# Binding a loop-rich surface on a YrbI family phosphatase

A surface made largely of loops poses a chemical problem: greasy side chains lie among exposed backbone groups and charges, and a binder must cover the former without leaving the latter stripped of water and unpaired. Our example is the YrbI family 3-deoxy-D-manno-octulosonate 8-phosphate phosphatase from Porphyromonadaceae, paired with a 70-residue helical minibinder. All structures and outcomes here are computational predictions, and none comes from an assay.

Target sequence: MSSIPFDLSKIRAFVLDMDGVVSATVSPIGPDGMPMRTVNVKDGYAMQYAVKQGYTLAVISGGASEAMTQRFHQLGAKHVYMRVSDKAAQLDILCQEAGITPDQIAYIGDDIPDIPIMKLVALPCAPADAAPEVKSIATYISLCDGGYGVVRDVIEQTLRANGQWSLSAGFGW

Starting binder: MTREEDRAALRLANALAALLGDNAAIKKLHEMYKNWQKYPSAEDLMRAMVEEFIRFAREGKLATPEQLRQ

The two are predicted to dock like this:
């Protein structure tokens, strides 16, 4: 049993917000006036590993970054949506494209724009530094802050619960 | 609640939840954390979480050794 109060055997997909989830909530402004996003390599291992185990990995972000899009594709995320204003509408598109349903999705979100999509998925999760309103509707609140392990926390607990987290499957990381 | 108190309460909720084998019991601990405003202090919240965990243990809701090994 994990610390997530949900039947994790039902999960087939991880859908992630970018800023405040995959990337840190606070980041410097780059020379072009845009946020310099952060990379968490432990999250990256878990993301790629989940894809290797047959899970769908997707990113839905209101922001934009060609560099982050390229990285998500390299990790095996086939569905990367940037500049999204309506995440709930985007979820419907994702479900059609990936052949999944909301009852198979663990979503990680951190702020008010995430609330509509979090109300649609089976397993809404939040990092420790998420907005209070987001935490109030999350089924699981991780001890990890956004960009500092929340993605791996949710993925690893899910895969362990399903018998899919193995030392030998880490070969080639 | 201060940031430090919030993290201590969240840490306690997650630590106790990891020792339970019952999803309803795990959910109860998360609900207590989310409803922190109902408690006079973070210390009272955390004491209540421990008391609730002890009650779950008496009810046979602890994780089995097999569940802990995963």
């Amino acid at each position: 049993m994990s610390s997530i109060p949900f039947d994790l055997s039902k999960i087939r997909a991880f859908v992630l917000d970018m800023d405040g989830v995959v990337s840190a909530t606070v980041s410097p402004i780059g020379p072009d006036g845009m946020p310099m996003r952060t990379v968490n390599v432990k999250d990256g291992y878990a993301m790629q590993y989940a894809v290797k185990q047959g899970y769908t990995l997707a990113v839905i972000s209101g922001g934009a970054s060609e560099a982050m899009t390229q990285r998500f594709h390299q990790l095996g995320a086939k569905h990367v949506y940037m500049r999204v204003s309506d995440k709930a509408a985007q979820l419907d598109i994702l479900c059609q494209e990936a052949g999944i349903t909301p009852d198979q999705i663990a979503y990680i979100g951190d702020d008010i724009p995430d609330i509509p999509i979090m109300k649609l998925v089976a397993l809404p999760c939040a990092p420790a530094d998420a907005a209070p309103e987001v935490k109030s509707i999350a089924t699981y609140i991780s001890l990890c802050d956004g960009g500092y392990g929340v993605v791996r926390d949710v993925i690893e607990q899910t895969l362990r619960a399903n018998g899919q987290w193995s030392l030998s499957a880490g070969f080639g990381w | 609640m201060t940031r430090e108190e919030d993290r201590a309460a969240l840490r306690l909720a997650n630590a106790l939840a990891a020792l339970l084998g019952d999803n309803a019991a795990i959910k109860k601990l998360h609900e207590m954390y989310k409803n922190w405003q109902k408690y006079p202090s973070a210390e009272d919240l955390m004491r209540a979480m421990v008391e609730e965990f002890i009650r779950f243990a008496r009810e046979g809701k602890l994780a089995t050794p097999e569940q802990l090994r995963q």

Binder helix 1 runs past target A128, I141 and L143, with salt bridges to target K135 and D145. Helix 2 reaches from target P5 across Y140 to K135, and helix 4 meets target M1. Every mutation is in the binder, and each mutant is compared with the parent sequence, meaning the best design so far.

## The face of helix 2

K34R, in helix 2, is strongly disfavored by the calculation. The lysine lies against target K135, S136 and I141 and hydrogen bonds to the backbone of S136 and A138. With arginine, the model cannot place the binder with confidence. The charge is unchanged, so the broader guanidinium group may fit poorly where a compact amino group meets the backbone.

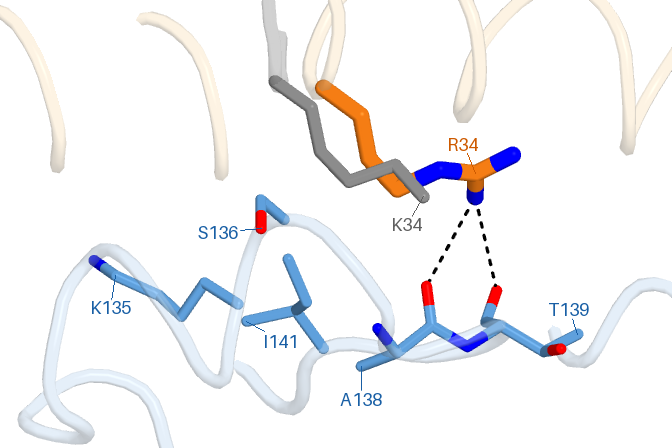
K34R near target K135, S136, A138 and I141, with the old side chain gray, the new one orange and target residues blue. Only one of the repeated predictions is pictured each time, with dashes for its possible hydrogen bonds; the text goes by what most predictions agree on, which may be fewer bonds.

K27G, also in helix 2, is a predicted gain. The lysine rests on target P5, whereas glycine hardly reaches it. Since glycine usually destabilizes helices and adds no contact here, the reason is unclear. K27G enters the parent sequence.

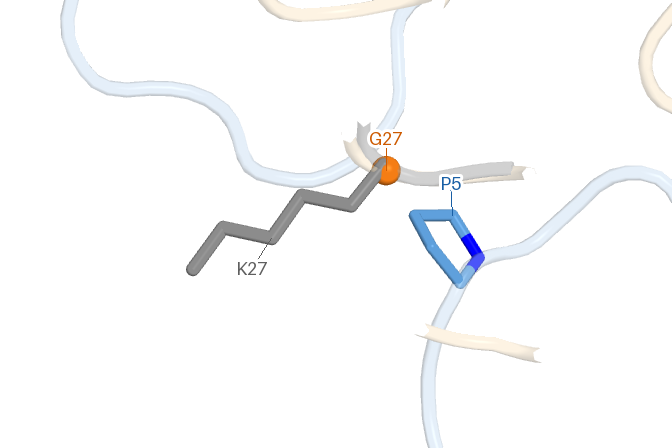
K27G beside target P5.

N23I ranks about level with the parent sequence. This helix 2 asparagine sits against target P5 and F6, and isoleucine keeps those contacts while extending to D7. A greasy side chain suits proline and phenylalanine but offers little to aspartate, which may explain the draw. N23 stays.

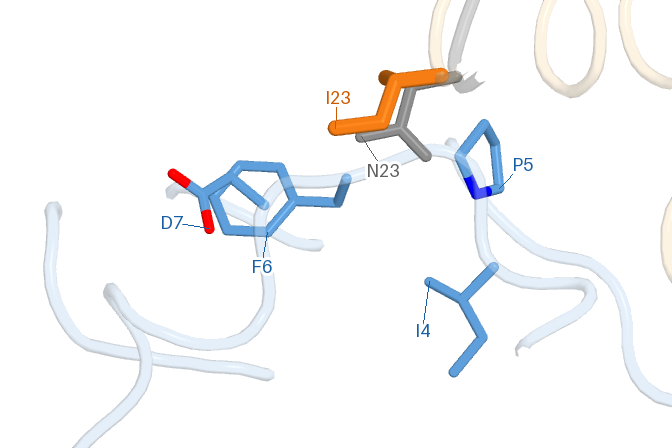
N23I with target P5, F6 and D7.

H30F is predicted to be helpful. The helix 2 histidine hydrogen bonds to the backbone of target S3 and lies against P5 and Y140. Phenylalanine gives up the bond, keeps the packing and reaches target I141, while binder K34 now leans on target K135. A nonpolar ring probably suits these hydrophobic neighbors better. H30F is carried forward.

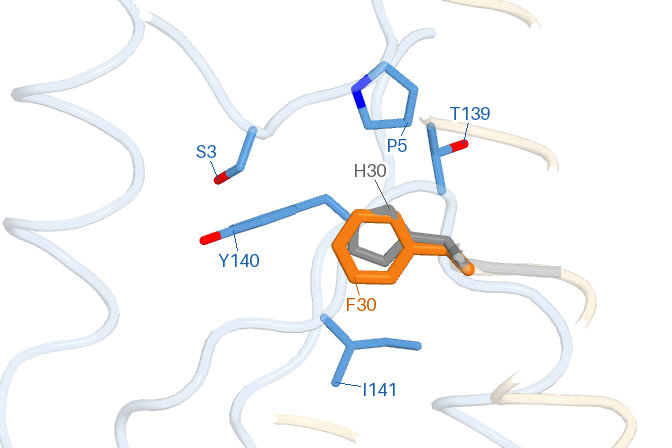
H30F among target S3, P5, Y140 and I141.

## Helix 1 and the margins of the site

With R11I in helix 1, the binder is less likely to bind, by the model. Both side chains touch target L143, so the contacts do not explain the loss. Isoleucine's weaker preference for helices or the missing positive charge could contribute.

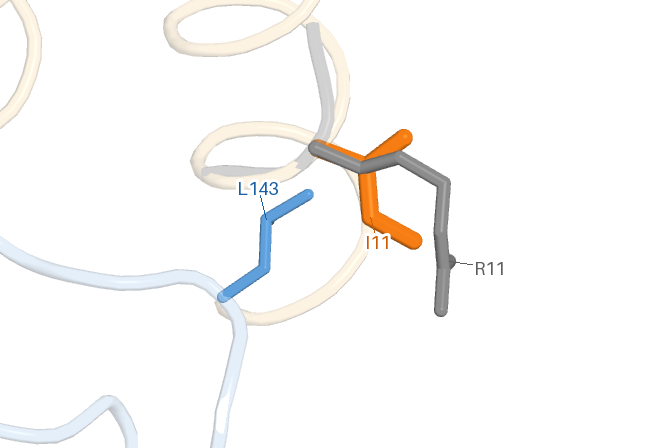
R11I against target L143.

A18S, further along helix 1, makes no clear predicted difference. Alanine sits against target M1, while serine only grazes M1 and S3, and binder Q70 gains a backbone hydrogen bond to M1. This margin seems to tolerate either small residue, and A18 remains.

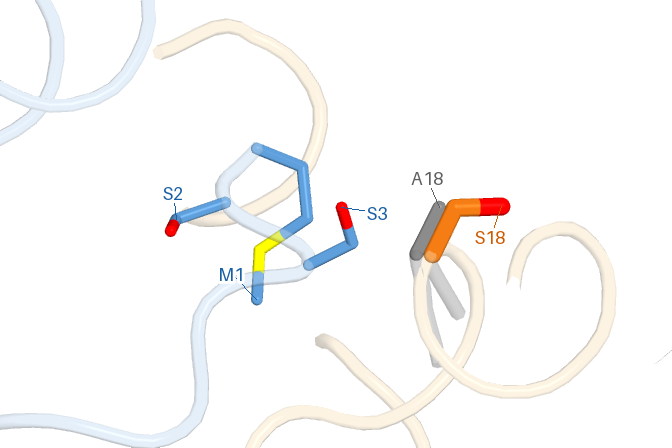
A18S near target M1, S2 and S3.

N23I, now in the parent sequence containing F30, is again predicted to be harmless. Here the asparagine also hydrogen bonds to the backbone of target F6. Isoleucine trades that bond for contact with target D7 while still covering P5 and F6, apparently an even exchange. It is not adopted at this step.

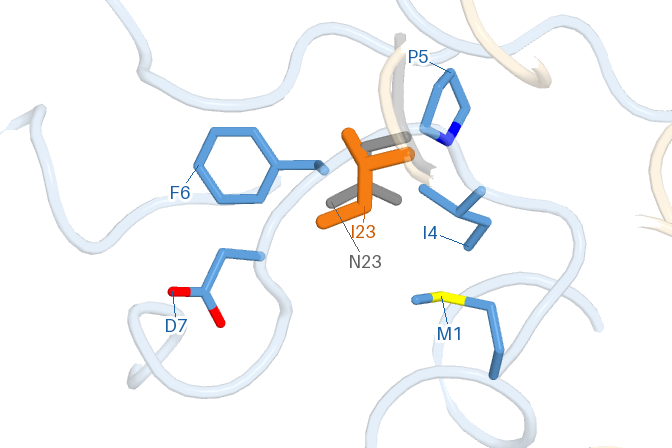
N23I with target I4, P5, F6 and D7.

R7F ranks worse. The helix 1 arginine lies against target A128 and forms a salt bridge with D145. Phenylalanine does neither and settles on target L143. The new hydrophobic contact seems a poor replacement for a side chain offering both a carbon stem and a complementary charge.

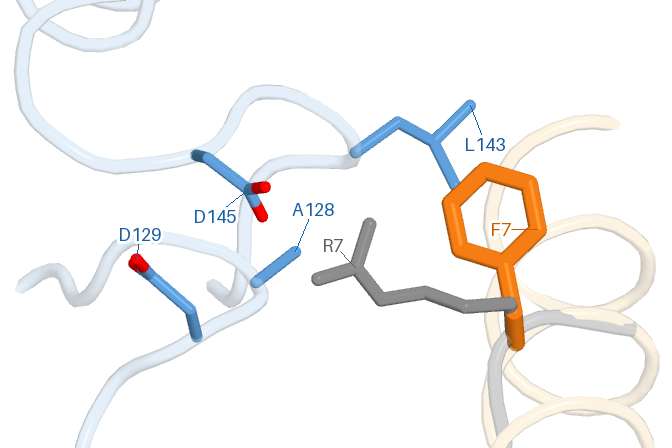
R7F near target A128, L143 and D145.

## Around target Y140

F30S brings a large predicted loss. The helix 2 phenylalanine covers target P5, Y140 and I141, but serine merely brushes T139. Such a short, polar side chain presumably leaves this hydrophobic patch unfilled.

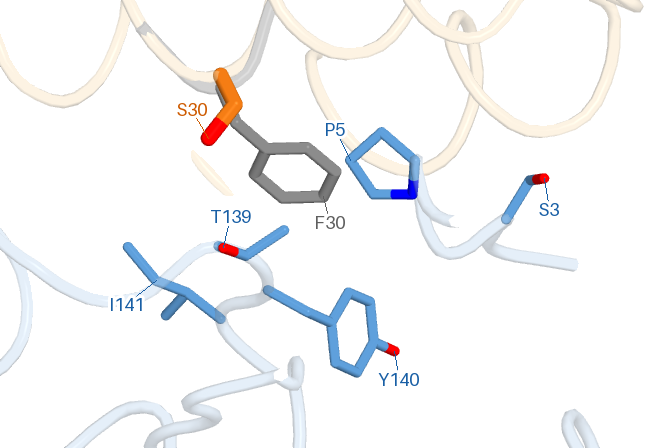
F30S with target P5, T139, Y140 and I141.

N14S, in helix 1, leaves the ranking essentially unchanged. Asparagine hydrogen bonds to target Y140 and the backbone of I141, and touches L143. Serine keeps only the L143 contact. Those bonds may be worth little more than the bonds to water they replace. N14 stays for now.

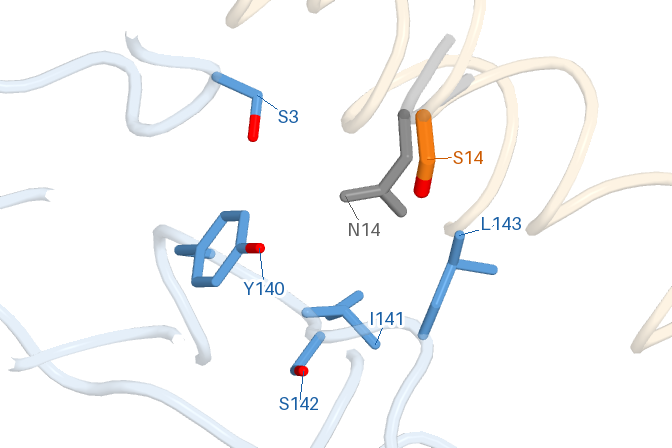
N14S beside target Y140, I141 and L143.

The calculation disfavors F30L. Leucine still meets target P5 and Y140 but misses I141. Binder K34 also loses its packing on target K135 and gains a hydrogen bond to the backbone of S136. With phenylalanine ahead of histidine, leucine and serine, position 30 appears to want a side chain that is both broad and nonpolar.

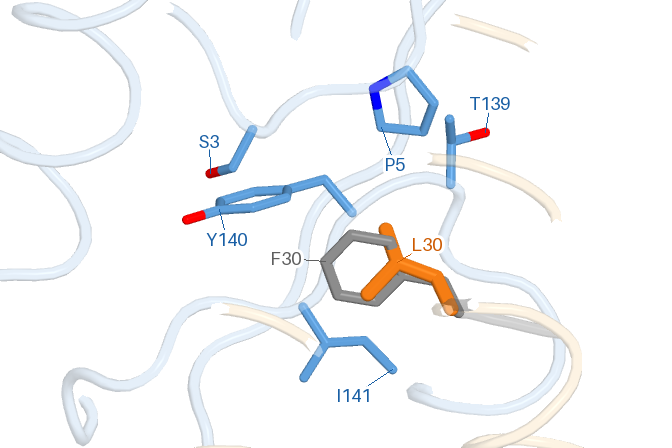
F30L among target P5, Y140 and I141.

N14Q, N23I and I26K together are favored by the calculation. In helix 1, the longer glutamine preserves asparagine's contacts, adds a hydrogen bond to target S3 and packs against Y140. In helix 2, I23 again exchanges the bond to target F6 for contact with D7. K26 lies on target P5, as isoleucine did, and its amino group can also reach the backbone of S2. Elsewhere, binder A18 meets target S3, and binder L68 and Q70 gain backbone hydrogen bonds to target M1.

A firmer hold on the target's N-terminus is a plausible explanation, but no single mutation can take the credit. All three join the parent sequence.

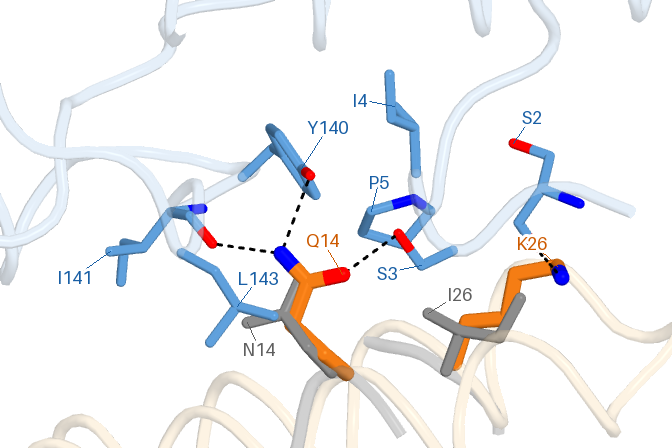
N14Q and I26K with target S2, S3, P5, Y140, I141 and L143.

## From target A128 and K135 to the N-terminus

L10F ranks far worse. The helix 1 leucine nestles among target A128, I141 and L143, whereas phenylalanine leaves A128 and touches I141, S142 and L143. Although binder Q14 gains packing on target S3, binder D6 and R7 lose their salt bridges to target K135 and D145, and R7 leaves A128. The ring is probably too bulky, displacing this end of the helix.

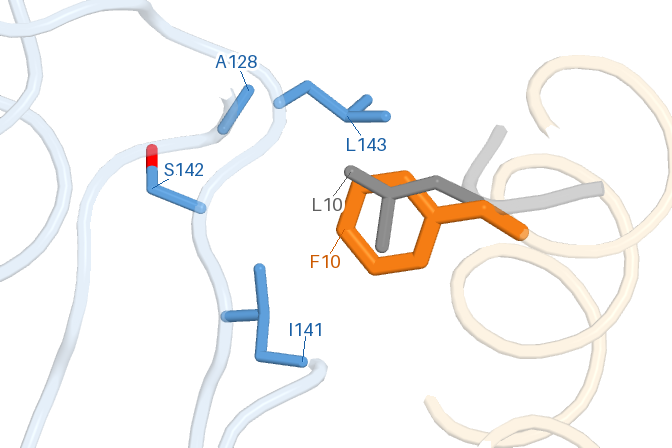
L10F among target A128, I141, S142 and L143.

D6L, in helix 1, is predicted to be harmful. Aspartate pairs with target K135, while leucine finds no lasting partner. Binder R7 gains a hydrogen bond to the backbone of target L143 but leaves A128, and binder Q14 and L68 lose their bonds to target S3 and M1. Removing the charge pair likely loosens the fit beyond this one position.

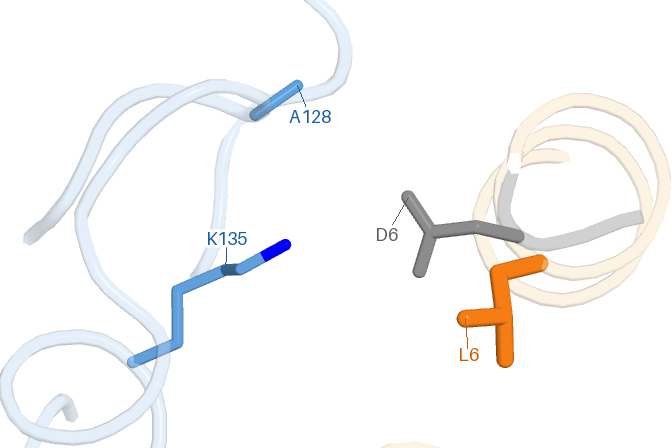
D6L near target A128 and K135.

L68V, in helix 4, is neither favored nor disfavored. Valine still touches target M1 but lacks the backbone hydrogen bond seen with leucine. Chain ends are often mobile, so that bond may count for little. L68 is retained.

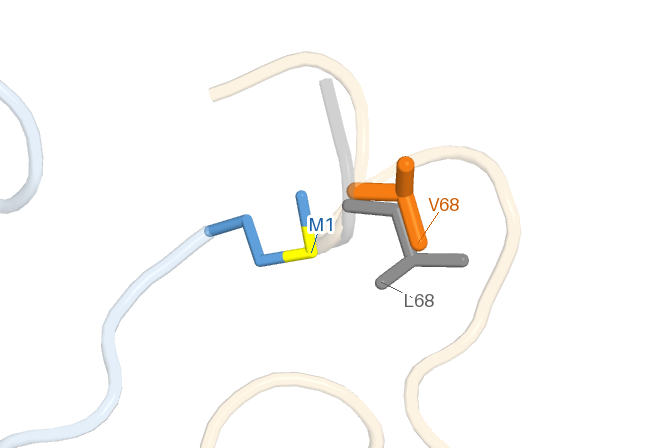
L68V beside target M1.

The combination of L10R, A18P and Y33R is much less likely to bind, by the model. R10 gives up leucine's hydrophobic contacts and brings a positive charge close to target K135. P18 adds target S2 to alanine's contacts with M1 and S3, but proline tends to disrupt helices. In helix 2, Y33 hydrogen bonds to target K135 and packs on I141, whereas R33 scarcely reaches I141.

Binder R7 also leaves target A128, binder Q14 loses its bond to target I141, and binder K34 comes off target K135. Any of the three mutations could contribute to the loss.

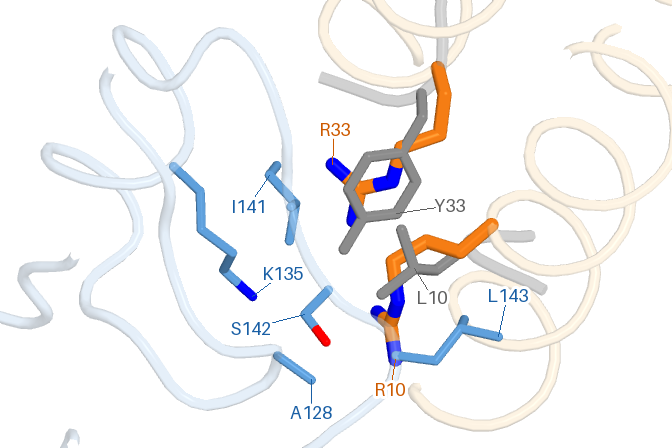
L10R and Y33R with target A128, K135, I141 and L143.

Y33W, K34R and L68V together are strongly disfavored. W33 touches target K135 and I141 without tyrosine's hydrogen bond. R34 keeps its contact with target S136 and its bond to the backbone of A138, but loses K135 and I141. V68 retains the backbone bond to target M1 without the packing, and binder L10 slips off target A128. K34R is a reasonable suspect, given its large predicted loss alone, while L68V alone was neutral. The effect of Y33W cannot be separated.

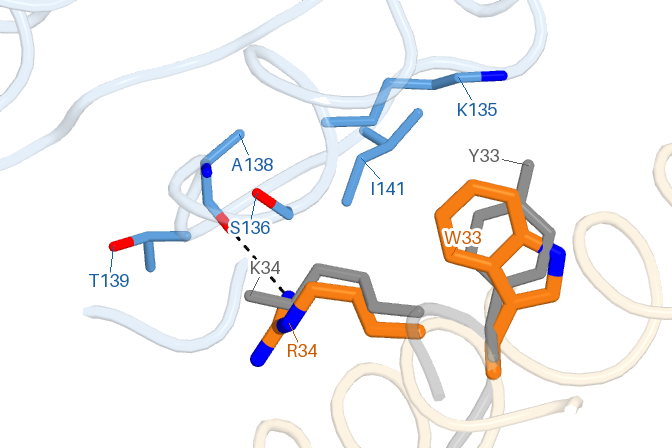
K34R and Y33W with target K135, S136, A138 and I141.

## The interface as a whole

The best design carries N14Q, N23I, I26K, K27G and H30F. It ranks far better than the starting binder, and its interface is predicted with confidence.

Final binder: MTREEDRAALRLAQALAALLGDIAAKGKLFEMYKNWQKYPSAEDLMRAMVEEFIRFAREGKLATPEQLRQ

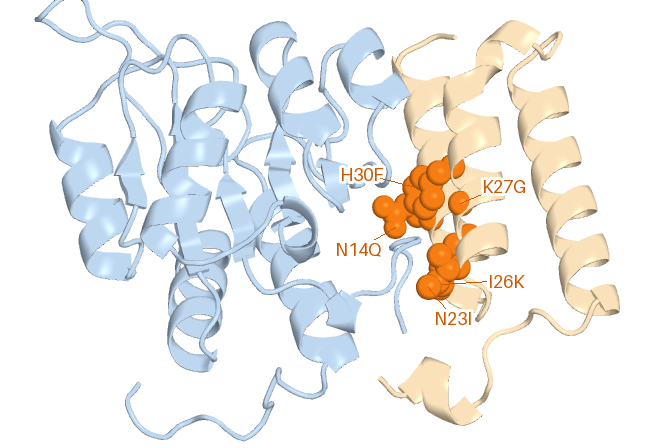
The final complex, with the target pale blue, the binder pale orange and side chains that differ from the start as orange spheres.

The predictions favor hydrophobic side chains matched to the space available: leucine at binder position 10, among target A128, I141 and L143, and phenylalanine at position 30, over target P5 and Y140. Around these, they favor binder D6 paired with target K135, binder R7 paired with target D145, arginine over isoleucine at position 11, and lysine at position 34 to meet the backbone of target A138. Binder Y33 bridges target K135 and I141, though it is never changed alone.

Toward the target's N-terminus, the calculation prefers glycine to lysine at binder position 27 and favors Q14, I23 and K26 as a group. Binder positions 14, 18, 23 and 68 each tolerate the single substitution tried. The changes to avoid, by these predictions, are a bulky ring at position 10, a smaller side chain at 30, arginine at 34, and hydrophobic replacements for the charged residues at 6, 7 and 11.